# Nanobody side chains at a ferritin interface

The target is ferritin, with this sequence: MLNDKITEMLNNQINKEFFSWYLYLDISNYYANKNLDGFANWFSIQAQEEYAHAQLFLKYLLNNGEKVKLLPIAAPESSFLDFKTPLSAAFEHELFITASINEIYAEAYAQKDFKTMQFLDWFVKEQGEEEKNVDDLCKRFDLFGTDPRGLYLLDNELASRVYTAPSLVI

The starting nanobody (VHH), numbered sequentially rather than by an antibody scheme, is: QLQLVESGGGLVQAGGSLRLSCTASGSTFALGWFRQGPGKEREFVAYIKYSGTNIYYADSVKGRFTISRDNAKNTLYLQMNSLKSEDTAVYYCAAKESSTKDWGVWGKGTRVTVSS

Structure prediction before any mutation:
């Protein structure tokens, strides 16, 4: 059994993780429509990871005897003006998700909910990697992606990403 | 439920300055200021995304207003300088809880009156 506020925050996090899936699907579709299939692949894989993250939060609630309450998933902003803007949007989004995770962590700490803190530790580490990966992609785009040949090579690099399921077992 | 509370409104003379604050009850993807002058529709003033580096201003306030946020305090600020009588309005804090087009959460507003 979890504290009611923690349960509410975790349910909101499920919704945010599903929105992340939907956002990255939207970004993937944008790049596919622009014939940047490598970028499309990279974000399709990221979307799969976010879906898996939502399932981990969902399973955590169920394993603790709490009810899952699914909320509406908002439509993502689909108005991207250039090839860089979706990367910036992804980076801003990851920073916000990190903040959301940290807020649940802080509340769990205040409630002495160590079980929830232990569950969230994986996500704290995962978010550090997510922020770095997207930040690096933004920076590499600034260095190489504004030239057509550089963009082509970067696209080829991103095409090699493959999905790997989260290592967290619950 | 995310809640937004504005403060810092008041009476100020033209050419003066005023700083508005908005405290959010949790983290937000984006925070913004809107205003509604007498007999006018609500209009966009400025917004800022979570990182603090993506900032957008209405043309009417560029160069005079500065938006900022303190994520540790979940607080949004609007520094208003060189105030004009047309800046008289109720100023509303608004938030996006995710990367969407719509502003889903609104404060009750704080009144700013700029006198000649």

All structures and binding effects described here are computed predictions, not laboratory measurements.

## The helix face from ferritin E92 to E103

Step 1 is Y50R. In the starting design, our first reference, binder Y50 lies against ferritin L95, F96 and A99 and makes a backbone hydrogen bond to E92. The variant scores far below the reference, and its position on the target is too uncertain to read contacts from. A flexible, charged arginine is probably a poor substitute for a ring on this nonpolar patch.

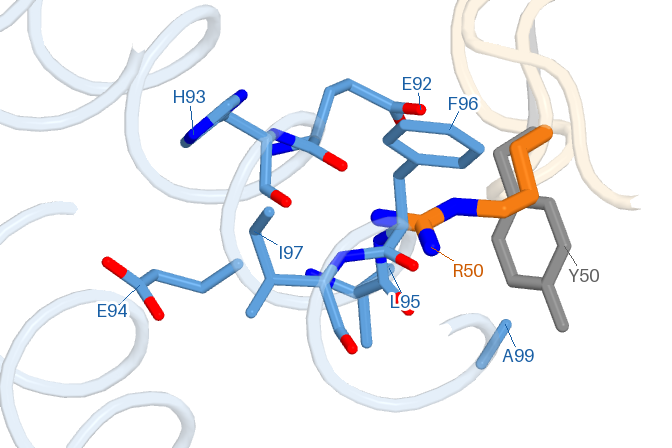
Y50R laid onto the earlier design's pose, with the old side chain gray, the new one orange and ferritin residues, including L95, F96 and A99, blue. These views use one predicted model apiece and draw its polar contacts as dashes; the text follows the consensus of the predictions, so the two can differ.

Step 2, Y50W, puts a larger ring at the same spot by ferritin L95, F96 and A99. It is predicted to bind more weakly than the reference, again without a dependable pose. Being aromatic seems insufficient here, perhaps because the indole is too broad for the space.

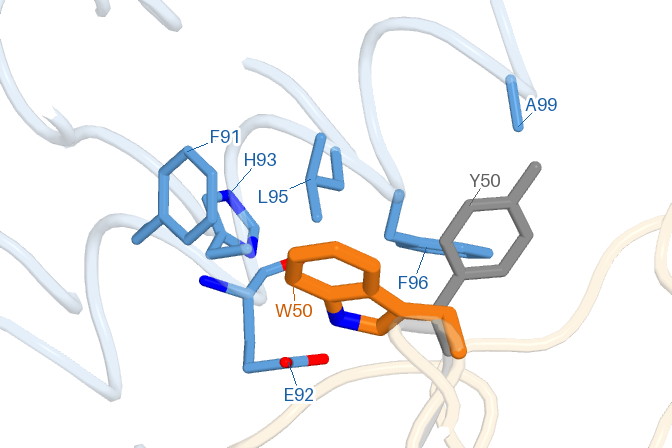
Y50W laid onto the earlier design's pose, near ferritin E92, L95, F96 and A99.

Step 3 is S51I/S99V. Binder S51 hydrogen-bonds to ferritin E92 through both backbone and side chain, while binder S99 touches ferritin F19 and pairs backbone to backbone with E77. The pair scores below the reference and cannot be placed reliably. Isoleucine has no hydroxyl to offer E92, which may matter, but either swap could be responsible.

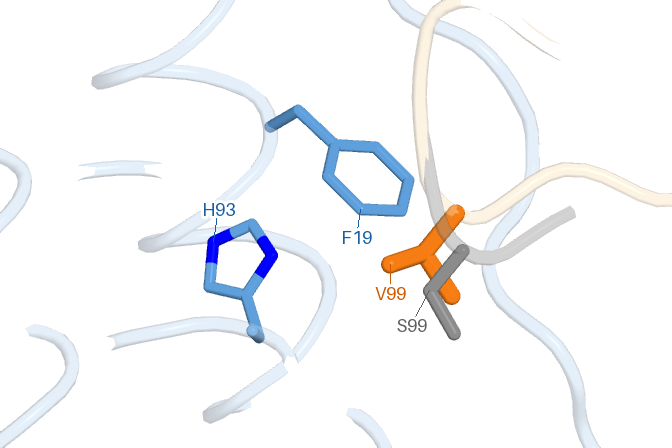
The S99V swap with ferritin F19 and H93.

Step 4 is S27L, at a serine whose backbone and side chain both hydrogen-bond to ferritin E103. This variant is predicted to bind much more tightly and becomes the reference. The hydrogen bonds go, and the leucine instead rests on ferritin F96, A99, S100 and E103. Exposed hydrogen bonds compete with water and often contribute little, so covering this stretch of helix with a nonpolar side chain is probably the better trade.

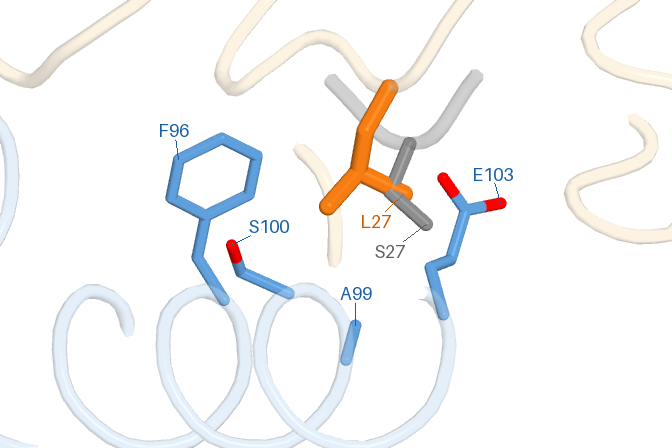
S27L with ferritin F96, A99, S100 and E103.

## Ferritin F19 and the neighboring helix

Step 5 is F29W/S98T. Binder F29 sits against ferritin E92 and F96, and binder S98 against ferritin F19. The result scores far below the reference, which now carries L27. There is no trustworthy pose to explain why. Tryptophan might crowd the helix, or the branched threonine might disturb its own loop, and this step cannot separate the two.

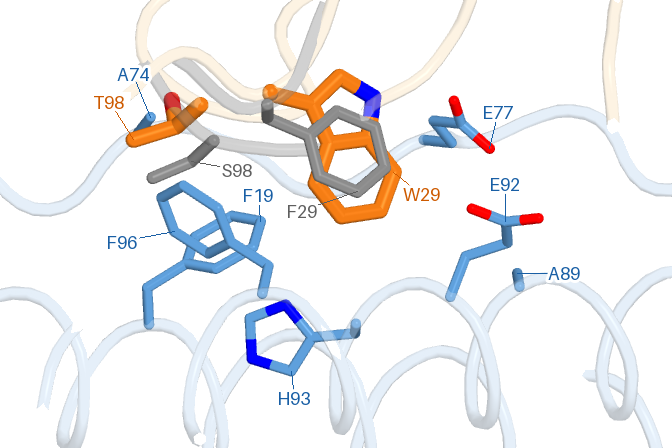
F29W/S98T with ferritin residues including F19, E92, H93 and F96.

Step 6, S99Y, replaces the serine that touches ferritin F19 and bonds to the backbone of E77. It is predicted to bind more weakly than the reference. Yet the tyrosine keeps those interactions and also reaches ferritin L23 and A89. The contacts do not explain the drop, a reminder that touching more of the target need not improve a design.

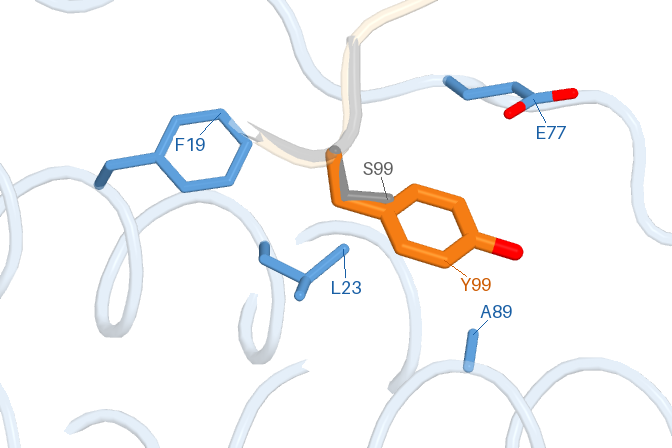
S99Y with ferritin F19, L23, E77 and A89.

Step 7 is L27Y/F29M. Binder L27 covers ferritin F96, A99, S100 and E103, and nearby binder F29 meets ferritin E92 and F96. Together the swaps score far below the reference, leaving the binding geometry unresolved. Both alter the packing around ferritin F96, a plausible source of trouble, though this variant alone cannot say which matters more.

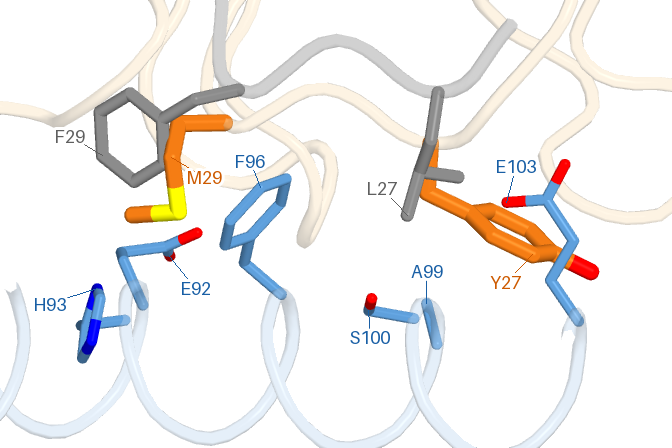
L27Y/F29M with ferritin E92, H93, F96, A99, S100 and E103.

Step 8, S98F/S99Y, replaces both binder serines that lean on ferritin F19. The variant is predicted to bind more tightly, so both swaps join L27 in the reference. Binder F98 lies against ferritin K16 and F19. Binder Y99 keeps the backbone bond to ferritin E77 and contacts F19, L23, E77, F80 and A89, while binder F29 picks up ferritin H93.

Only S98F separates this variant from that of step 6, so phenylalanine helps when Y99 is present. The adjacent rings may cover the area around ferritin F19 better than tyrosine does alone. Whether F98 would help without Y99 is not shown.

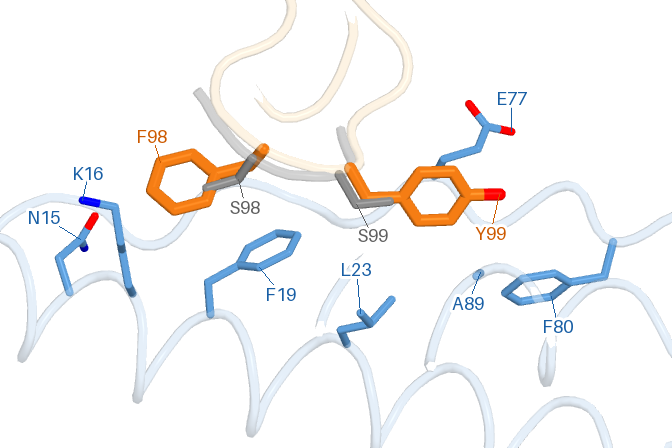
S98F/S99Y with ferritin residues including K16, F19, L23, E77 and F80.

## Around ferritin E92

Step 9 is N54Y/T100F. Binder N54 touches and hydrogen-bonds to ferritin E92, and binder T100 touches ferritin F19. This pair scores far below the reference. Y54 still touches ferritin E92, adds S88 and moves its hydrogen bond to the backbone of A89, while F100 meets ferritin A74 instead of F19. Binder F98 gains ferritin F96, but binder F29 and K49 both lose ferritin E92, and F29 also loses H93. Disruption around E92 is a likely cost, although it cannot be assigned to one swap.

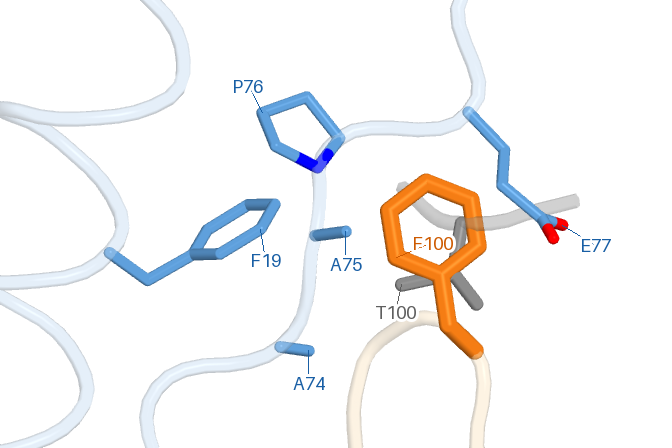
The T100F swap with ferritin F19 and the loop from A74 to E77.

Step 10, Y50N, changes the tyrosine that covers ferritin L95, F96 and A99 and bonds to E92 through its backbone. The variant is predicted to bind much more weakly than the reference. Asparagine only grazes ferritin A99, and the backbone bonds from binder positions 50 and 51 to E92 both disappear. Binder F29 also loses ferritin H93, and Y99 loses ferritin F80. A small polar side chain probably leaves the patch uncovered and the surrounding loop poorly seated.

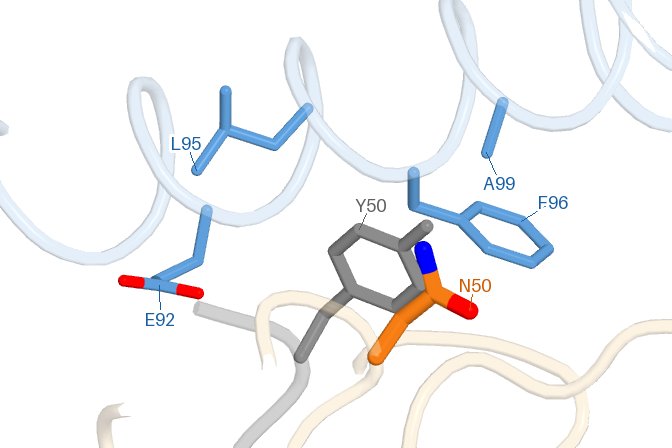
Y50N with ferritin E92, L95, F96 and A99.

Step 11 is F29H/S51N. In the reference, F29 contacts ferritin E92, H93 and F96, and S51 hydrogen-bonds to E92. The combination scores far below it. H29 keeps ferritin E92 and F96 but not H93, and N51 gives up the hydrogen bonds to merely brush ferritin L95. Binder Y50 loses L95, and Y99 loses ferritin F80. Binder K49 does form a salt bridge with E92, but that apparently cannot make up for the lost bonds and packing. Either swap, or both, could be at fault.

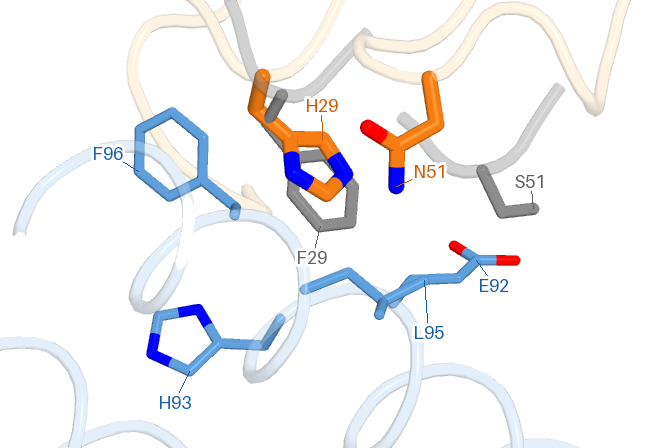
F29H/S51N with ferritin E92, H93, L95 and F96.

Step 12, S51R, changes only the serine that hydrogen-bonds to ferritin E92. It is predicted to bind far more weakly than the reference. Despite its positive charge, the arginine forms no salt bridge and simply lies along ferritin F91, E92 and L95. The serine's hydrogen bonds vanish, as do the contacts of binder F29 with ferritin H93 and binder Y99 with ferritin F80. Geometry seems to matter more than charge here: serine holds a donor close to the backbone, whereas arginine carries its donors much farther out.

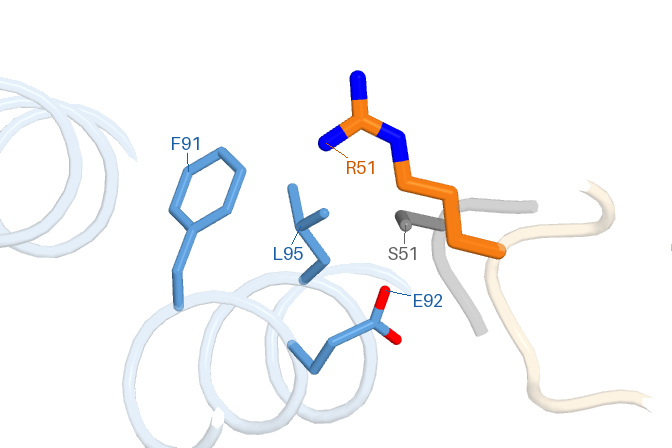
S51R with ferritin F91, E92 and L95.

## The flanks at ferritin E103 and E77

Step 13 is L27Y alone. In the current reference, the leucine rests on ferritin A99, S100 and E103. The swap scores far below that reference. Tyrosine keeps A99 and E103 and adds a hydrogen bond to E103, but it loses S100, and binder F29 comes off ferritin F96. Both serine and tyrosine can bond to E103 from here, and both trail leucine, which suggests that compact nonpolar packing is what counts. This swap may also account for much of the drop in step 7.

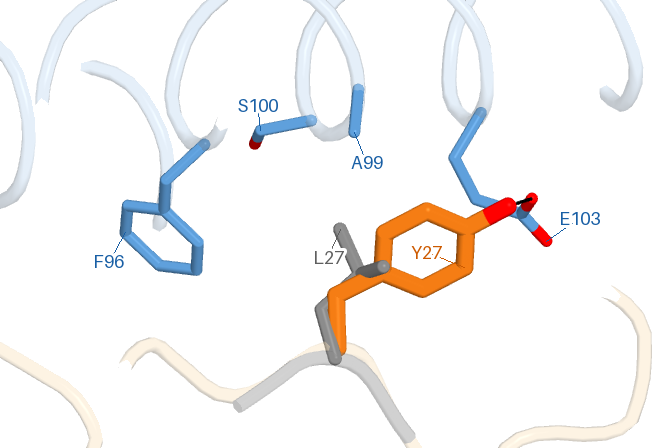
L27Y with ferritin F96, A99, S100 and E103.

Step 14, Y99K, replaces the ring that spans ferritin F19, L23, E77, F80 and A89. The variant is predicted to bind more weakly than the reference. Lysine retains only F19, losing the backbone bond to E77 and forming no salt bridge with it. Binder F29 also loses ferritin H93. With F98 alongside, a ring probably suits this largely nonpolar surface better than a flexible charged chain does.

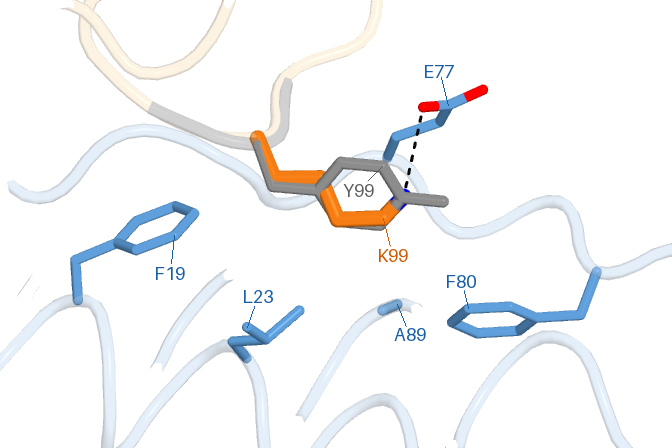
Y99K with ferritin F19, L23, E77, F80 and A89.

## Around ferritin F96

Step 15, Y50F, removes the hydroxyl from the ring lying on ferritin L95, F96 and A99. The variant scores above the reference and takes its place, carrying L27, F98 and Y99 along. F50 keeps the same packing and the backbone bond to ferritin E92, and binder F98 now reaches ferritin F96. The hydroxyl had no evident partner on the target, so removing it may avoid the cost of shielding a polar group from water. That fits the arginine, tryptophan and asparagine results, which together point to a nonpolar ring of about this size.

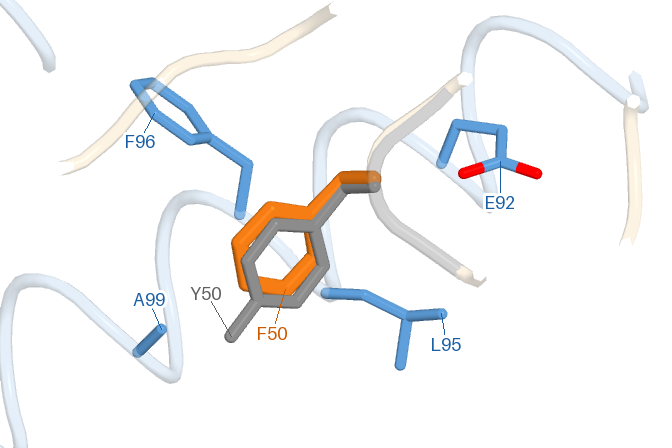
Y50F with ferritin E92, L95, F96 and A99.

Step 16 is F29Y/F98W. Binder F29 now touches ferritin E92 and H93, and binder F98 touches ferritin K16, F19 and F96. The pair is predicted to bind much more weakly than the reference. W98 keeps the same partners, but Y29 trades E92 and H93 for F96. Binder Y99 also loses ferritin L23 and A89 and its backbone bond to E77. One or both larger side chains may push the neighboring residues out of position.

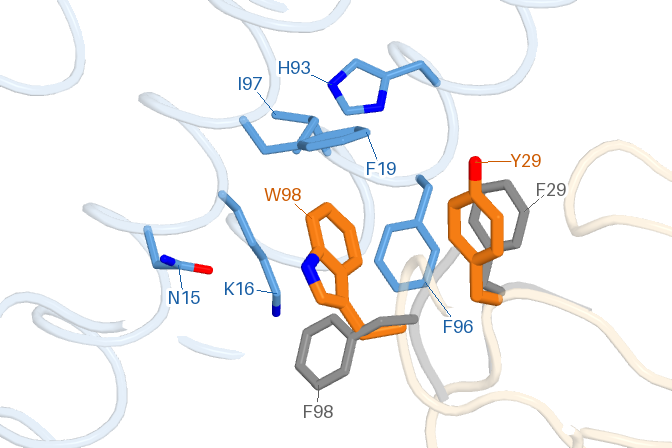
F29Y/F98W, with the old binder laid onto the new pose, near ferritin K16, F19, H93 and F96.

Step 17 is F29M alone, replacing the ring against ferritin E92 and H93. It scores about level with the reference, which keeps F29. Methionine holds both contacts and adds ferritin F96, while binder T100 touches ferritin F19 again. A flexible nonpolar chain of similar bulk can apparently stand in for the ring. This also points toward L27Y as the main problem in step 7, although the backgrounds differ.

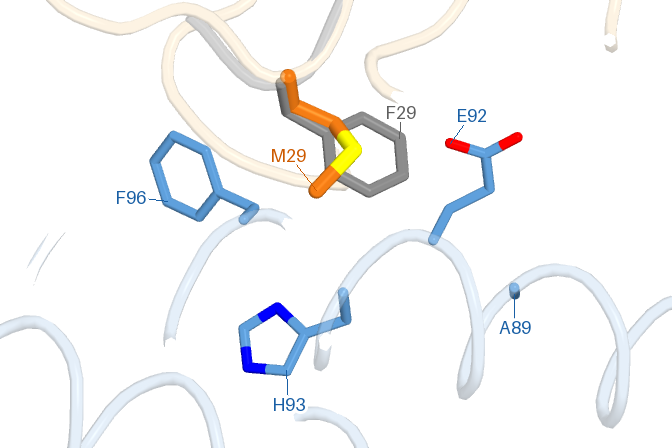
F29M with ferritin A89, E92, H93 and F96.

## The whole interface

The best design is the reference from step 15, S27L/Y50F/S98F/S99Y. It is predicted to bind much more tightly than the start, and its interface is modelled with confidence.

Its sequence is: QLQLVESGGGLVQAGGSLRLSCTASGLTFALGWFRQGPGKEREFVAYIKFSGTNIYYADSVKGRFTISRDNAKNTLYLQMNSLKSEDTAVYYCAAKEFYTKDWGVWGKGTRVTVSS

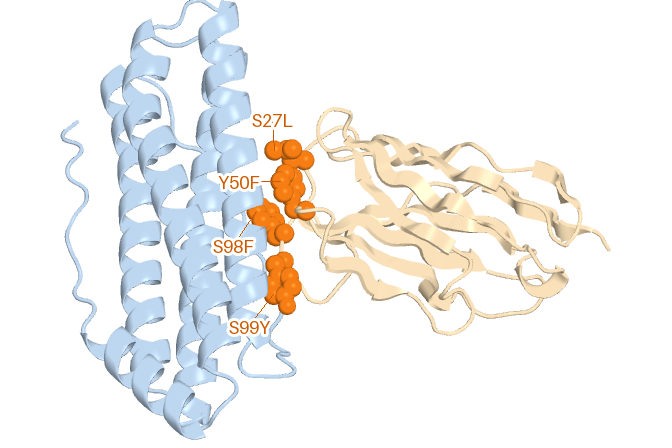
The whole final complex, with ferritin pale blue, the nanobody pale orange and the side chains that differ from the start as orange spheres.

The predictions favor a binder that covers ferritin's exposed nonpolar side chains while preserving its hydrogen bonds to E92. Binder position 27 does best with leucine against ferritin F96, A99, S100 and E103, and position 50 with phenylalanine on ferritin L95, F96 and A99. Position 29 accepts phenylalanine or methionine. Around ferritin F19, the favored arrangement is binder F98 with Y99, keeping the backbone bond to ferritin E77, whereas Y99 without F98 scores below serine. At ferritin E92, the best design retains the short polar binder residues S51 and N54, the backbone bond from position 50 and the contact from K49.

The predictions disfavor arginine, asparagine or tryptophan at binder position 50, tyrosine at 27, and long positive side chains at 51 or 99, even with a target glutamate nearby. Larger or more polar rings at 29, and added rings at 54 and 100, also deserve caution, though they appear only in paired swaps. On this surface, a side chain that fits and leaves its neighbors in place is expected to do more than one that simply adds a charge, a hydrogen bond or bulk.